# Designing a minibinder against a Daphnia tubulin-specific chaperone D domain

The target was the tubulin-specific chaperone D C-terminal domain-containing protein of Daphnia pulex.

Target sequence: MKVMRLDTYRKAVITGLVSSIGSLTESLVKSSSAPFMSYLRQLVAENKLDELNLVTRDILNVFQENLNSVRLMPYIFNFLGHLLSSGCLDSVFKSMSRSLLTLIRTEMTNGGKPLKLLISPVDLYCHLLRGDQVTFAKSIIHLLNLLVNRFPRVRKITTTKLYETLLTLTDISPSLANHQDHGHSQRH

Starting binder: MSDEEVQKAISKLAQSILDKIDKKEDADEDGDFEIDDDFEEPLIIISKSPGFKKILLKVFESLEKNKDKSRENFIEILLDALKEFKEELKKED

Backbone model:
Amino acid sequence: MKVMRLDTYRKAVITGLVSSIGSLTESLVKSSSAPFMSYLRQLVAENKLDELNLVTRDILNVFQENLNSVRLMPYIFNFLGHLLSSGCLDSVFKSMSRSLLTLIRTEMTNGGKPLKLLISPVDLYCHLLRGDQVTFAKSIIHLLNLLVNRFPRVRKITTTKLYETLLTLTDISPSLANHQDHGHSQRH
Amino acid sequence: MSDEEVQKAISKLAQSILDKIDKKEDADEDGDFEIDDDFEEPLIIISKSPGFKKILLKVFESLEKNKDKSRENFIEILLDALKEFKEELKKED
Repeated sequence: MKVMRLDTYRKAVITGLVSSIGSLTESLVKSSSAPFMSYLRQLVAENKLDELNLVTRDILNVFQENLNSVRLMPYIFNFLGHLLSSGCLDSVFKSMSRSLLTLIRTEMTNGGKPLKLLISPVDLYCHLLRGDQVTFAKSIIHLLNLLVNRFPRVRKITTTKLYETLLTLTDISPSLANHQDHGHSQRH
Repeated sequence: MSDEEVQKAISKLAQSILDKIDKKEDADEDGDFEIDDDFEEPLIIISKSPGFKKILLKVFESLEKNKDKSRENFIEILLDALKEFKEELKKED
């Protein structure tokens, strides 16, 4: 019985984690997500790519099921941002990046977003700059649109985050990833 | 991708930006300037050039140093950077 309901239990756990990440304290976010992060790190260590893909698809399904939720979307964006920053999803990033981008675009084109929600996807768009050429170009377009947004706060936050991302990324795209690092960053 | 193809894509992207500025003025809207999917193909072509990351970093360095965070200032910096990138490609042929 547990095996037959594993998919359903994974989604319920992910939904609960999203709700817990919506708590007000950073320490509660870390403690609530720690067992899940350990599970993901174990999948990576054991090279269980098929299971990692299934978990990733469950996360994207939770995203899909909660489109237009003003309450949950900021938390879903934050949760995915933590996962991507952790590196646990790096081995499956290429298989998920286009689906993730499509979901973010769908959520953000629905209109009527308050200022807080306009800036929520910035981190994710920045992570998506590591995708293929199409994912990169579409993500840049969305970031550029935030840079011309009518609200000065949106423009400032987007400018700062994108600049920091570009300074730290070594492999943005195949044409940008032609970085011959024989002493580049250590020379001056 | 040839440097000539990238140069054409730069010119196309710059012209698309200018056209959208003109249309917004004609529509008498002070709303959002939107860079849409029409920019996707030129941007993909440009991003294949090894010089693109350098130009992108220059744009955002200029934005971070500049206290004027207006949309108009950003567009000006972007268009200037595209012009510079096109000129750099001509020198490397």

All structures and outcomes described here were computed, and none was measured experimentally.

## Binder helices 3 and 4

The first substitution was F52T. Versus its parent, the starting design, the variant was probably a far weaker binder. Binder Phe52, in helix 4, had packed against target Phe136, whereas the variant could not be placed reliably on the target. Small, polar threonine presumably could not replace the aromatic ring, and the parent was kept.

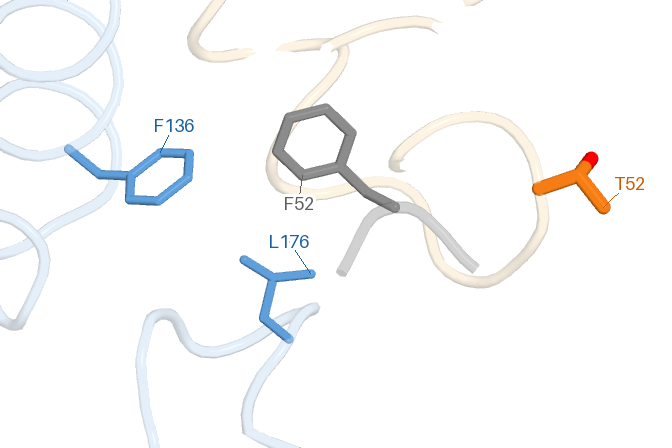
F52T laid onto the parent's pose near target Phe136 and Leu176, with the old side chain gray, the new one orange and target residues blue. Here and below, any dashes link polar atoms that lie close in one sampled model; the discussion ignores those that don't recur across predictions.

Next came E40Y, and predicted binding improved. Binder Glu40, in helix 3, had formed a salt bridge with target Lys138. Tyrosine gave up the charge pair but still lay against that lysine and also reached target Val134 and Ala137. Covering this nonpolar surface appeared to be worth more than the salt bridge. The variant became the parent.

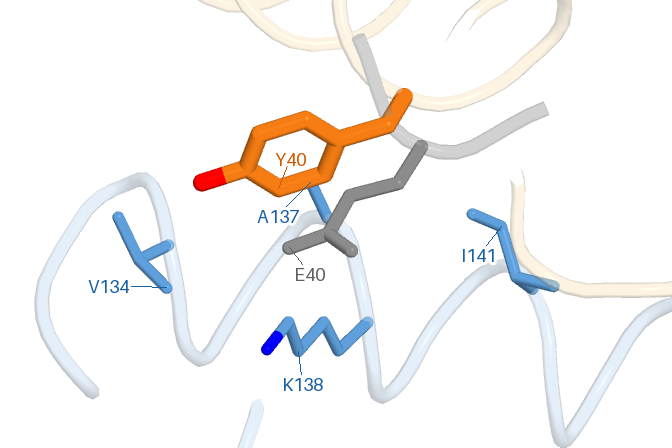
E40Y with target Val134, Ala137, Lys138 and Ile141.

With F60E, predicted affinity for the target worsened sharply. Binder Phe60, in helix 4, had nestled among target Leu147, Thr159, Leu162, Tyr163 and Leu166. Glutamate left no dependable binding pose, probably because burying a charge in so hydrophobic a pocket is costly. The substitution was discarded.

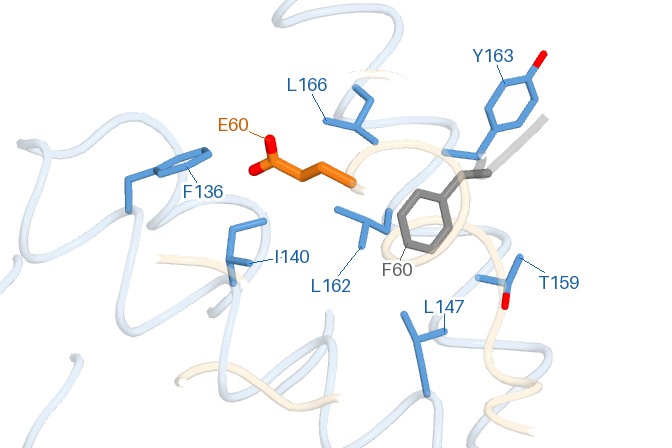
F60E laid onto the parent's pose, with target Leu147, Leu162, Tyr163 and Leu166.

The L56W/L57A variant was probably a much weaker binder than the parent. Both helix 4 leucines had touched target Leu166, and binder Leu57 also met target Tyr163 and Leu167. No convincing complex emerged. Tryptophan may have crowded the site or alanine left a gap, but the effects could not be separated. Neither was kept.

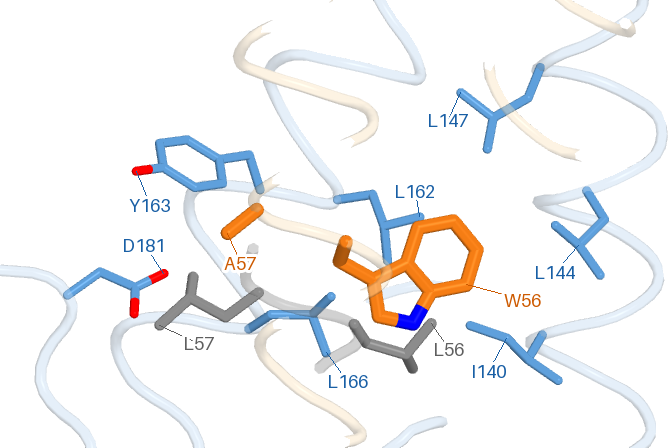
L56W/L57A with target residues including Leu162, Tyr163 and Leu166.

For L43I/F52L, modelled binding was severely impaired. Binder Leu43, in helix 3, had rested on target Ala137, Ile140 and Ile141, and binder Phe52 on target Phe136. Although both replacements were hydrophobic, the variant's placement was uncertain, and it was dropped. Taken with F52T, this suggested that position 52 needs its ring, though isoleucine's different branching could also have contributed.

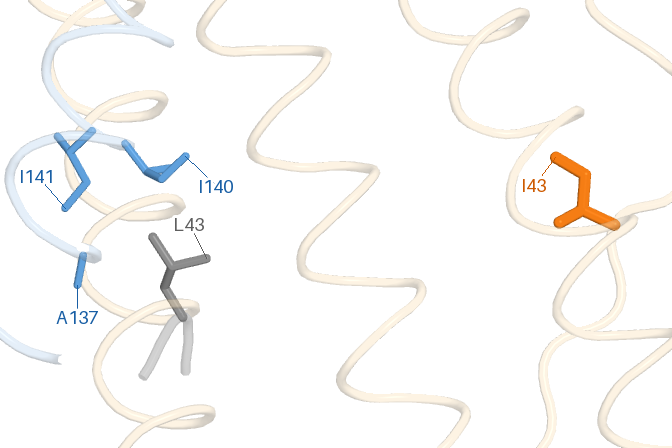
L43I laid onto the parent's pose, with target Ala137, Ile140 and Ile141.

## Helix 2 and the central helices

F33L/F60L raised the predicted affinity. In binder helix 2, Leu33 kept the backbone hydrogen bond to target Asn145 and the contact with Val148, but lost target Leu144. Binder Leu60 occupied the same pocket as the phenylalanine, without reaching target Leu166. Nearby, binder Glu61 gained a hydrogen bond to target Tyr163 and binder Leu63 met target Leu147, although some peripheral contacts disappeared. The smaller side chains may have let helix 4 settle more closely, but neither could be credited alone. Both were carried forward.

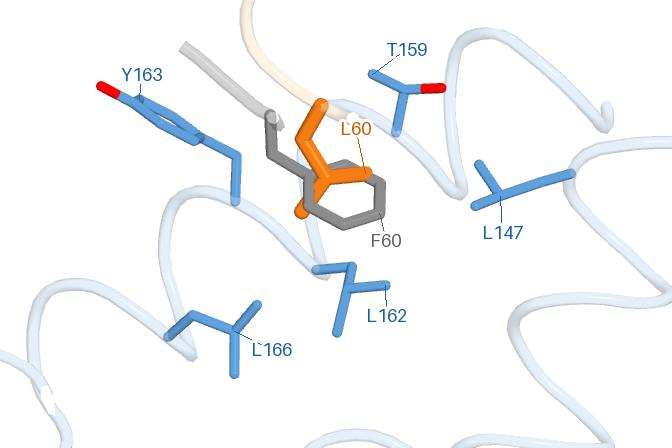
F60L with target Leu147, Thr159, Leu162, Tyr163 and Leu166.

Versus this new parent, D30W/D32Y was probably an equally good binder. In helix 2, binder Asp30 had grazed target Arg150, and binder Asp32 had touched target Asn145. Tryptophan instead lay on target Gly111 and Gly112, and tyrosine on target Thr109. The rings seemed merely to exchange one set of edge contacts for another, and were not retained.

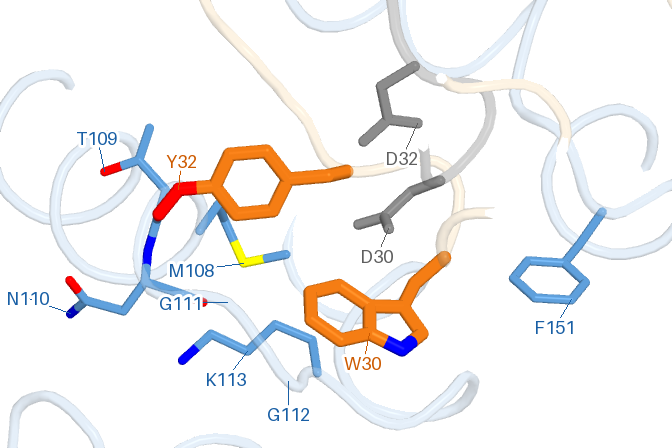
D30W/D32Y, with the old binder laid onto the new pose, near target Thr109, Gly111 and Gly112.

I44L/K69A left predicted binding essentially unchanged. In helix 3, binder Leu44 kept contact with target Ala137 and traded Val134 for Gln133. Binder residue 69, in the loop after helix 4, still hydrogen-bonded to target Arg155, since that bond came from the backbone and needed no lysine side chain. The parent stayed in place.

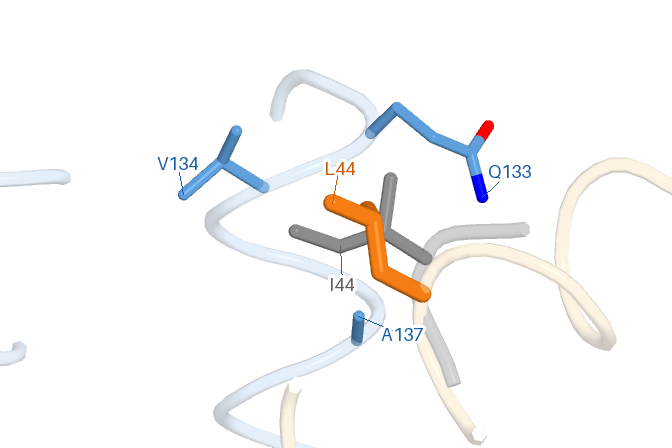
I44L with target Gln133, Val134 and Ala137.

Computed affinity fell steeply with F39Y/L60Q. Binder Phe39, in helix 3, had packed on target Ile141, and binder Leu60 had filled the pocket by target Leu147 and Tyr163. Both substitutions put polar groups into nonpolar contacts, and no reliable pose remained. The earlier F60E result made glutamine the likelier cause, without clearing tyrosine. The pair was discarded.

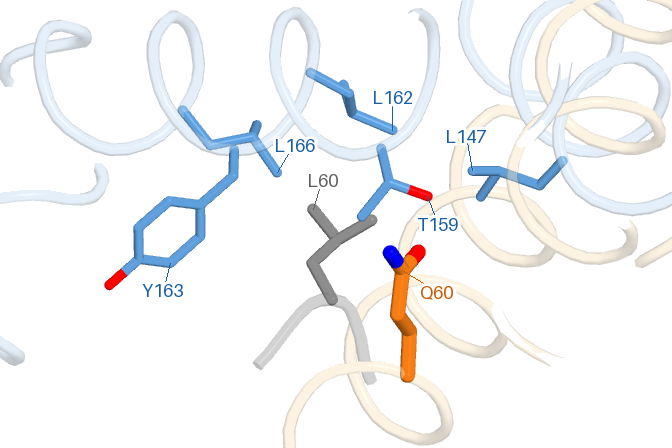
L60Q laid onto the parent's pose, with target Leu147, Thr159, Leu162, Tyr163 and Leu166.

The D30E/L57W variant was probably a far weaker binder than the parent. Binder Glu30 gained a salt bridge to target Arg150, and binder Trp57 touched target Tyr163, Leu166 and Leu167, as leucine had. However, binder Glu61 lost both its hydrogen bond and its packing with target Tyr163. The bulky indole may have disturbed this neighbor, although the contacts hardly explained so large a drop. Neither substitution was kept.

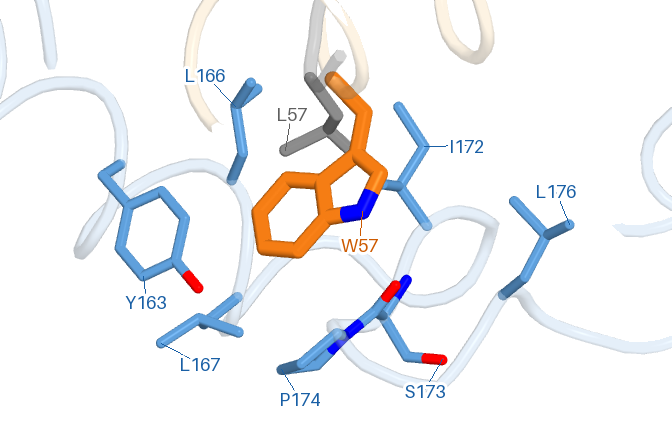
L57W with target residues including Tyr163, Leu166 and Leu167.

## The end of helix 4 and the interface margins

With E64L/K67L, binding was predicted to improve. Binder Glu64, in helix 4, had touched target Thr159 and hydrogen-bonded to Thr160. Leucine gave up that bond but packed on target Thr159 and Tyr163. In the following loop, binder Lys67 had made no lasting contact, whereas Leu67 lay on target Lys156 and Thr159. Threonine's methyl group and lysine's carbon chain offer nonpolar surface, so the pair plausibly extended the hydrophobic interface. This variant became the parent.

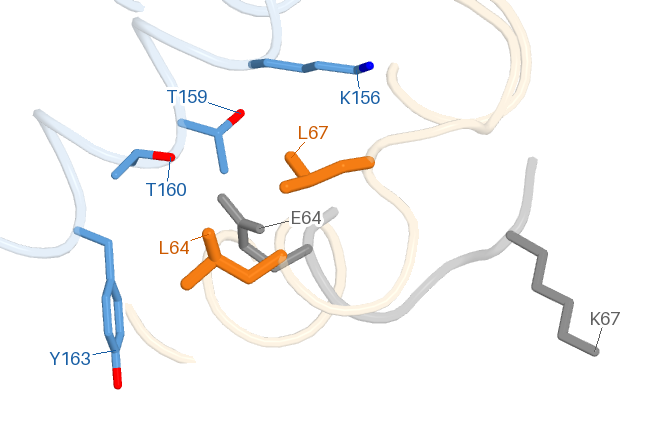
E64L/K67L with target Lys156, Thr159, Thr160 and Tyr163.

L78A lowered the predicted affinity. Binder Leu78, in helix 5, had only brushed target Leu144 and Val148. With alanine those contacts vanished, as did those of binder Leu63 with target Leu147 and binder Ile75 with target Val148. The leucine may therefore have supported its neighbors, and it was retained.

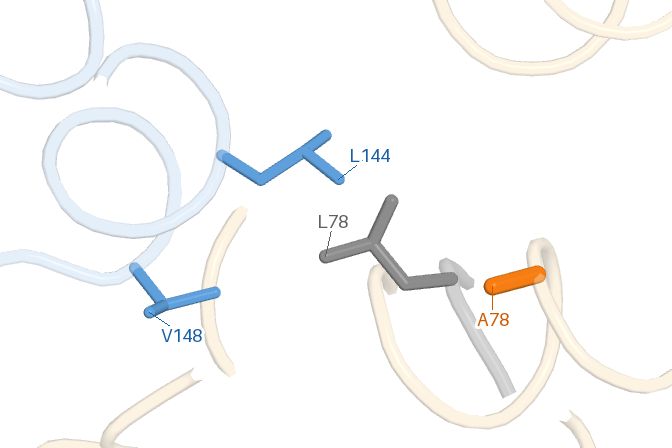
L78A with target Leu144 and Val148.

Versus the parent, L33I probably bound equally well. In this parent, binder Leu33 only skimmed target Thr109. With isoleucine the pose shifted and the backbone bond to target Asn145 returned, while binder Tyr40 lost target Val134 and binder Ile44 lost target Gln133. Gains and losses apparently balanced, and the parent was kept.

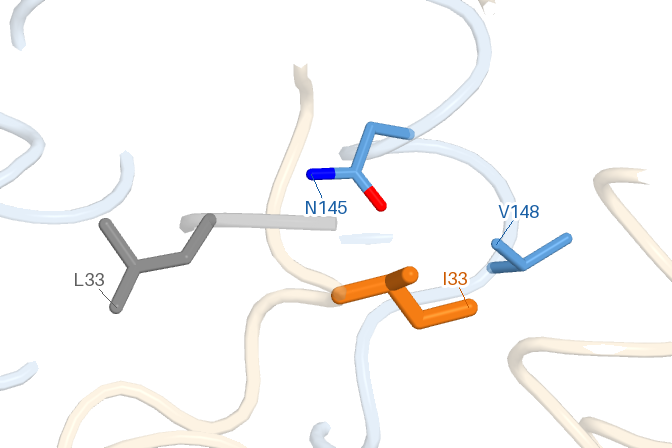
L33I, with the old binder laid onto the new pose, near target Asn145 and Val148.

Modelled binding was also about the same for I44E/S70P. Binder Glu44 kept target Ala137 but lost Gln133 and Val134, and binder Pro70, in the loop, touched target Arg155 as lightly as serine had. The salt bridge from binder Asp37 to target Arg105 disappeared, while binder Leu33 gained contacts. Position 44 seemed exposed enough to accept a charge. The variant was not adopted.

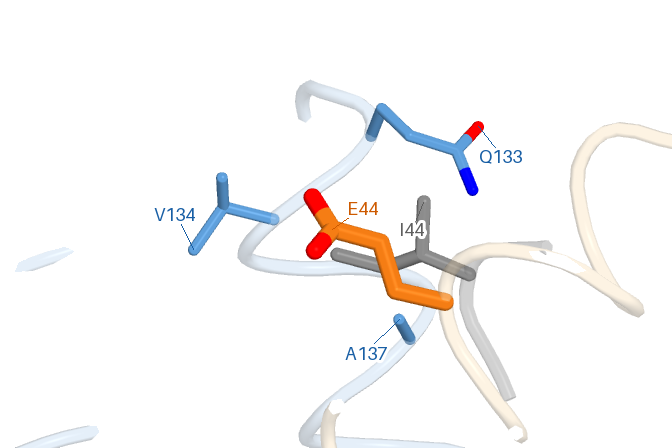
I44E with target Gln133, Val134 and Ala137.

## Helices 3 to 5 and the Arg155 contact

Predicted affinity was maintained with L57F/K69R. Binder Phe57 added target Leu167 to its contacts with Tyr163 and Leu166, and binder Arg69 preserved the backbone bond to target Arg155. Position 57 could thus apparently hold a ring smaller than tryptophan's, though the pair brought no advantage. The parent remained.

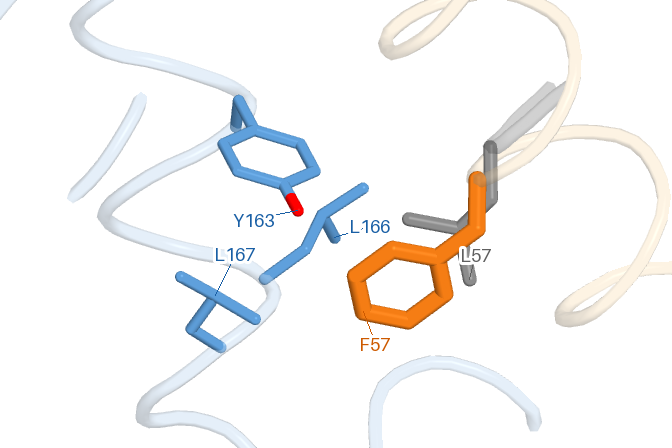
L57F with target Tyr163, Leu166 and Leu167.

The Y40L/L78F variant was probably as good a binder as the parent. Binder Leu40 packed on target Ala137, Lys138 and Ile141, losing Val134, and binder Phe78 settled on target Leu144. The pose shifted, and the backbone bond to target Arg155 passed from binder Lys69 to Asp68. Nonpolar bulk at both positions seemed to matter more than exact identity. The variant was set aside.

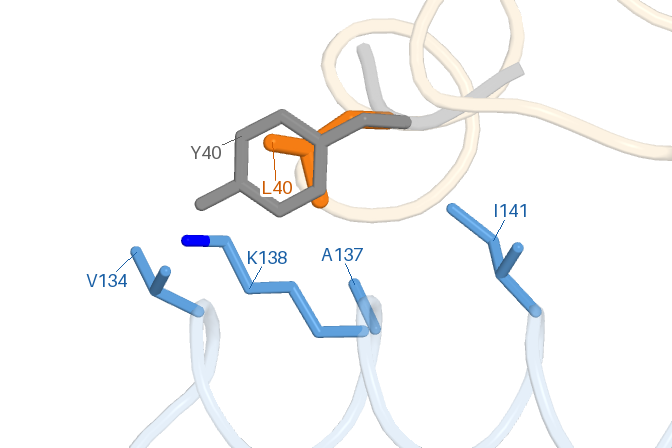
Y40L with target Val134, Ala137, Lys138 and Ile141.

L56E greatly impaired predicted binding. Binder Leu56 had packed on target Leu166, but glutamate made no stable contact and the binder took up a different pose. A charge was probably incompatible with this hydrophobic stretch of helix 4, and the leucine was kept.

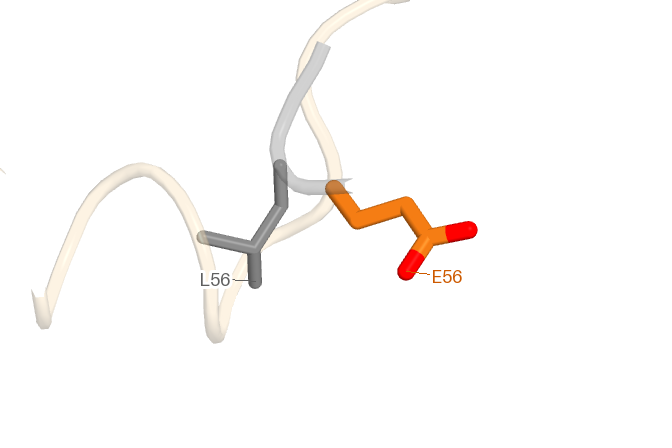
L56E, with the old binder laid onto the new pose and no target residue close enough to be drawn.

With K69Q/I75W, expected affinity worsened. Binder Gln69 lost the backbone bond to target Arg155. In helix 5, binder Trp75 touched target Val148 as isoleucine had, while binder Ile35 lost target Asn145 and binder Tyr40 lost target Val134. Since alanine and arginine had been tolerated at position 69, the large tryptophan was the likelier cause, though it was not tested alone. Neither was carried forward.

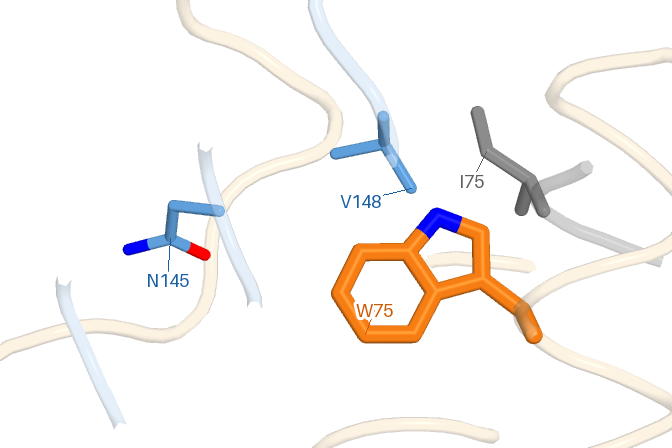
I75W with target Asn145 and Val148.

## The interface as a whole

The best design carried F33L/E40Y/F60L/E64L/K67L. It had a confidently modelled interface and was predicted to bind far better than the starting design.

Final binder: MSDEEVQKAISKLAQSILDKIDKKEDADEDGDLEIDDDFYEPLIIISKSPGFKKILLKVLESLLKNLDKSRENFIEILLDALKEFKEELKKED

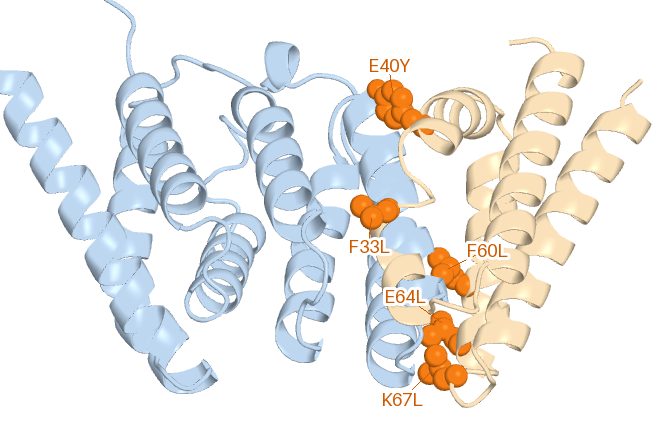
The final complex, with the target pale blue, the binder pale orange and side chains that differ from the start as orange spheres.

The predictions favored a continuous hydrophobic face on binder helix 4: phenylalanine at 52 against target Phe136, leucine at 56 against Leu166, leucine or phenylalanine at 57, and a nonpolar residue such as leucine at 60 in the pocket lined by Leu147, Leu162 and Tyr163. Paired leucines at binder positions 64 and 67 extended this face over target Thr159. Tyrosine or leucine suited binder position 40 beside target Lys138, and leucine or phenylalanine suited 78. Binder Leu43 and Ile75 were best left in place, while positions 33, 44 and 69 were more permissive.

The predictions disfavored charge at binder positions 56 and 60 and small side chains at 52 and 78. Glutamine at 60 and tryptophan at 56, 57 or 75 also looked worth avoiding, although each was seen only alongside another substitution.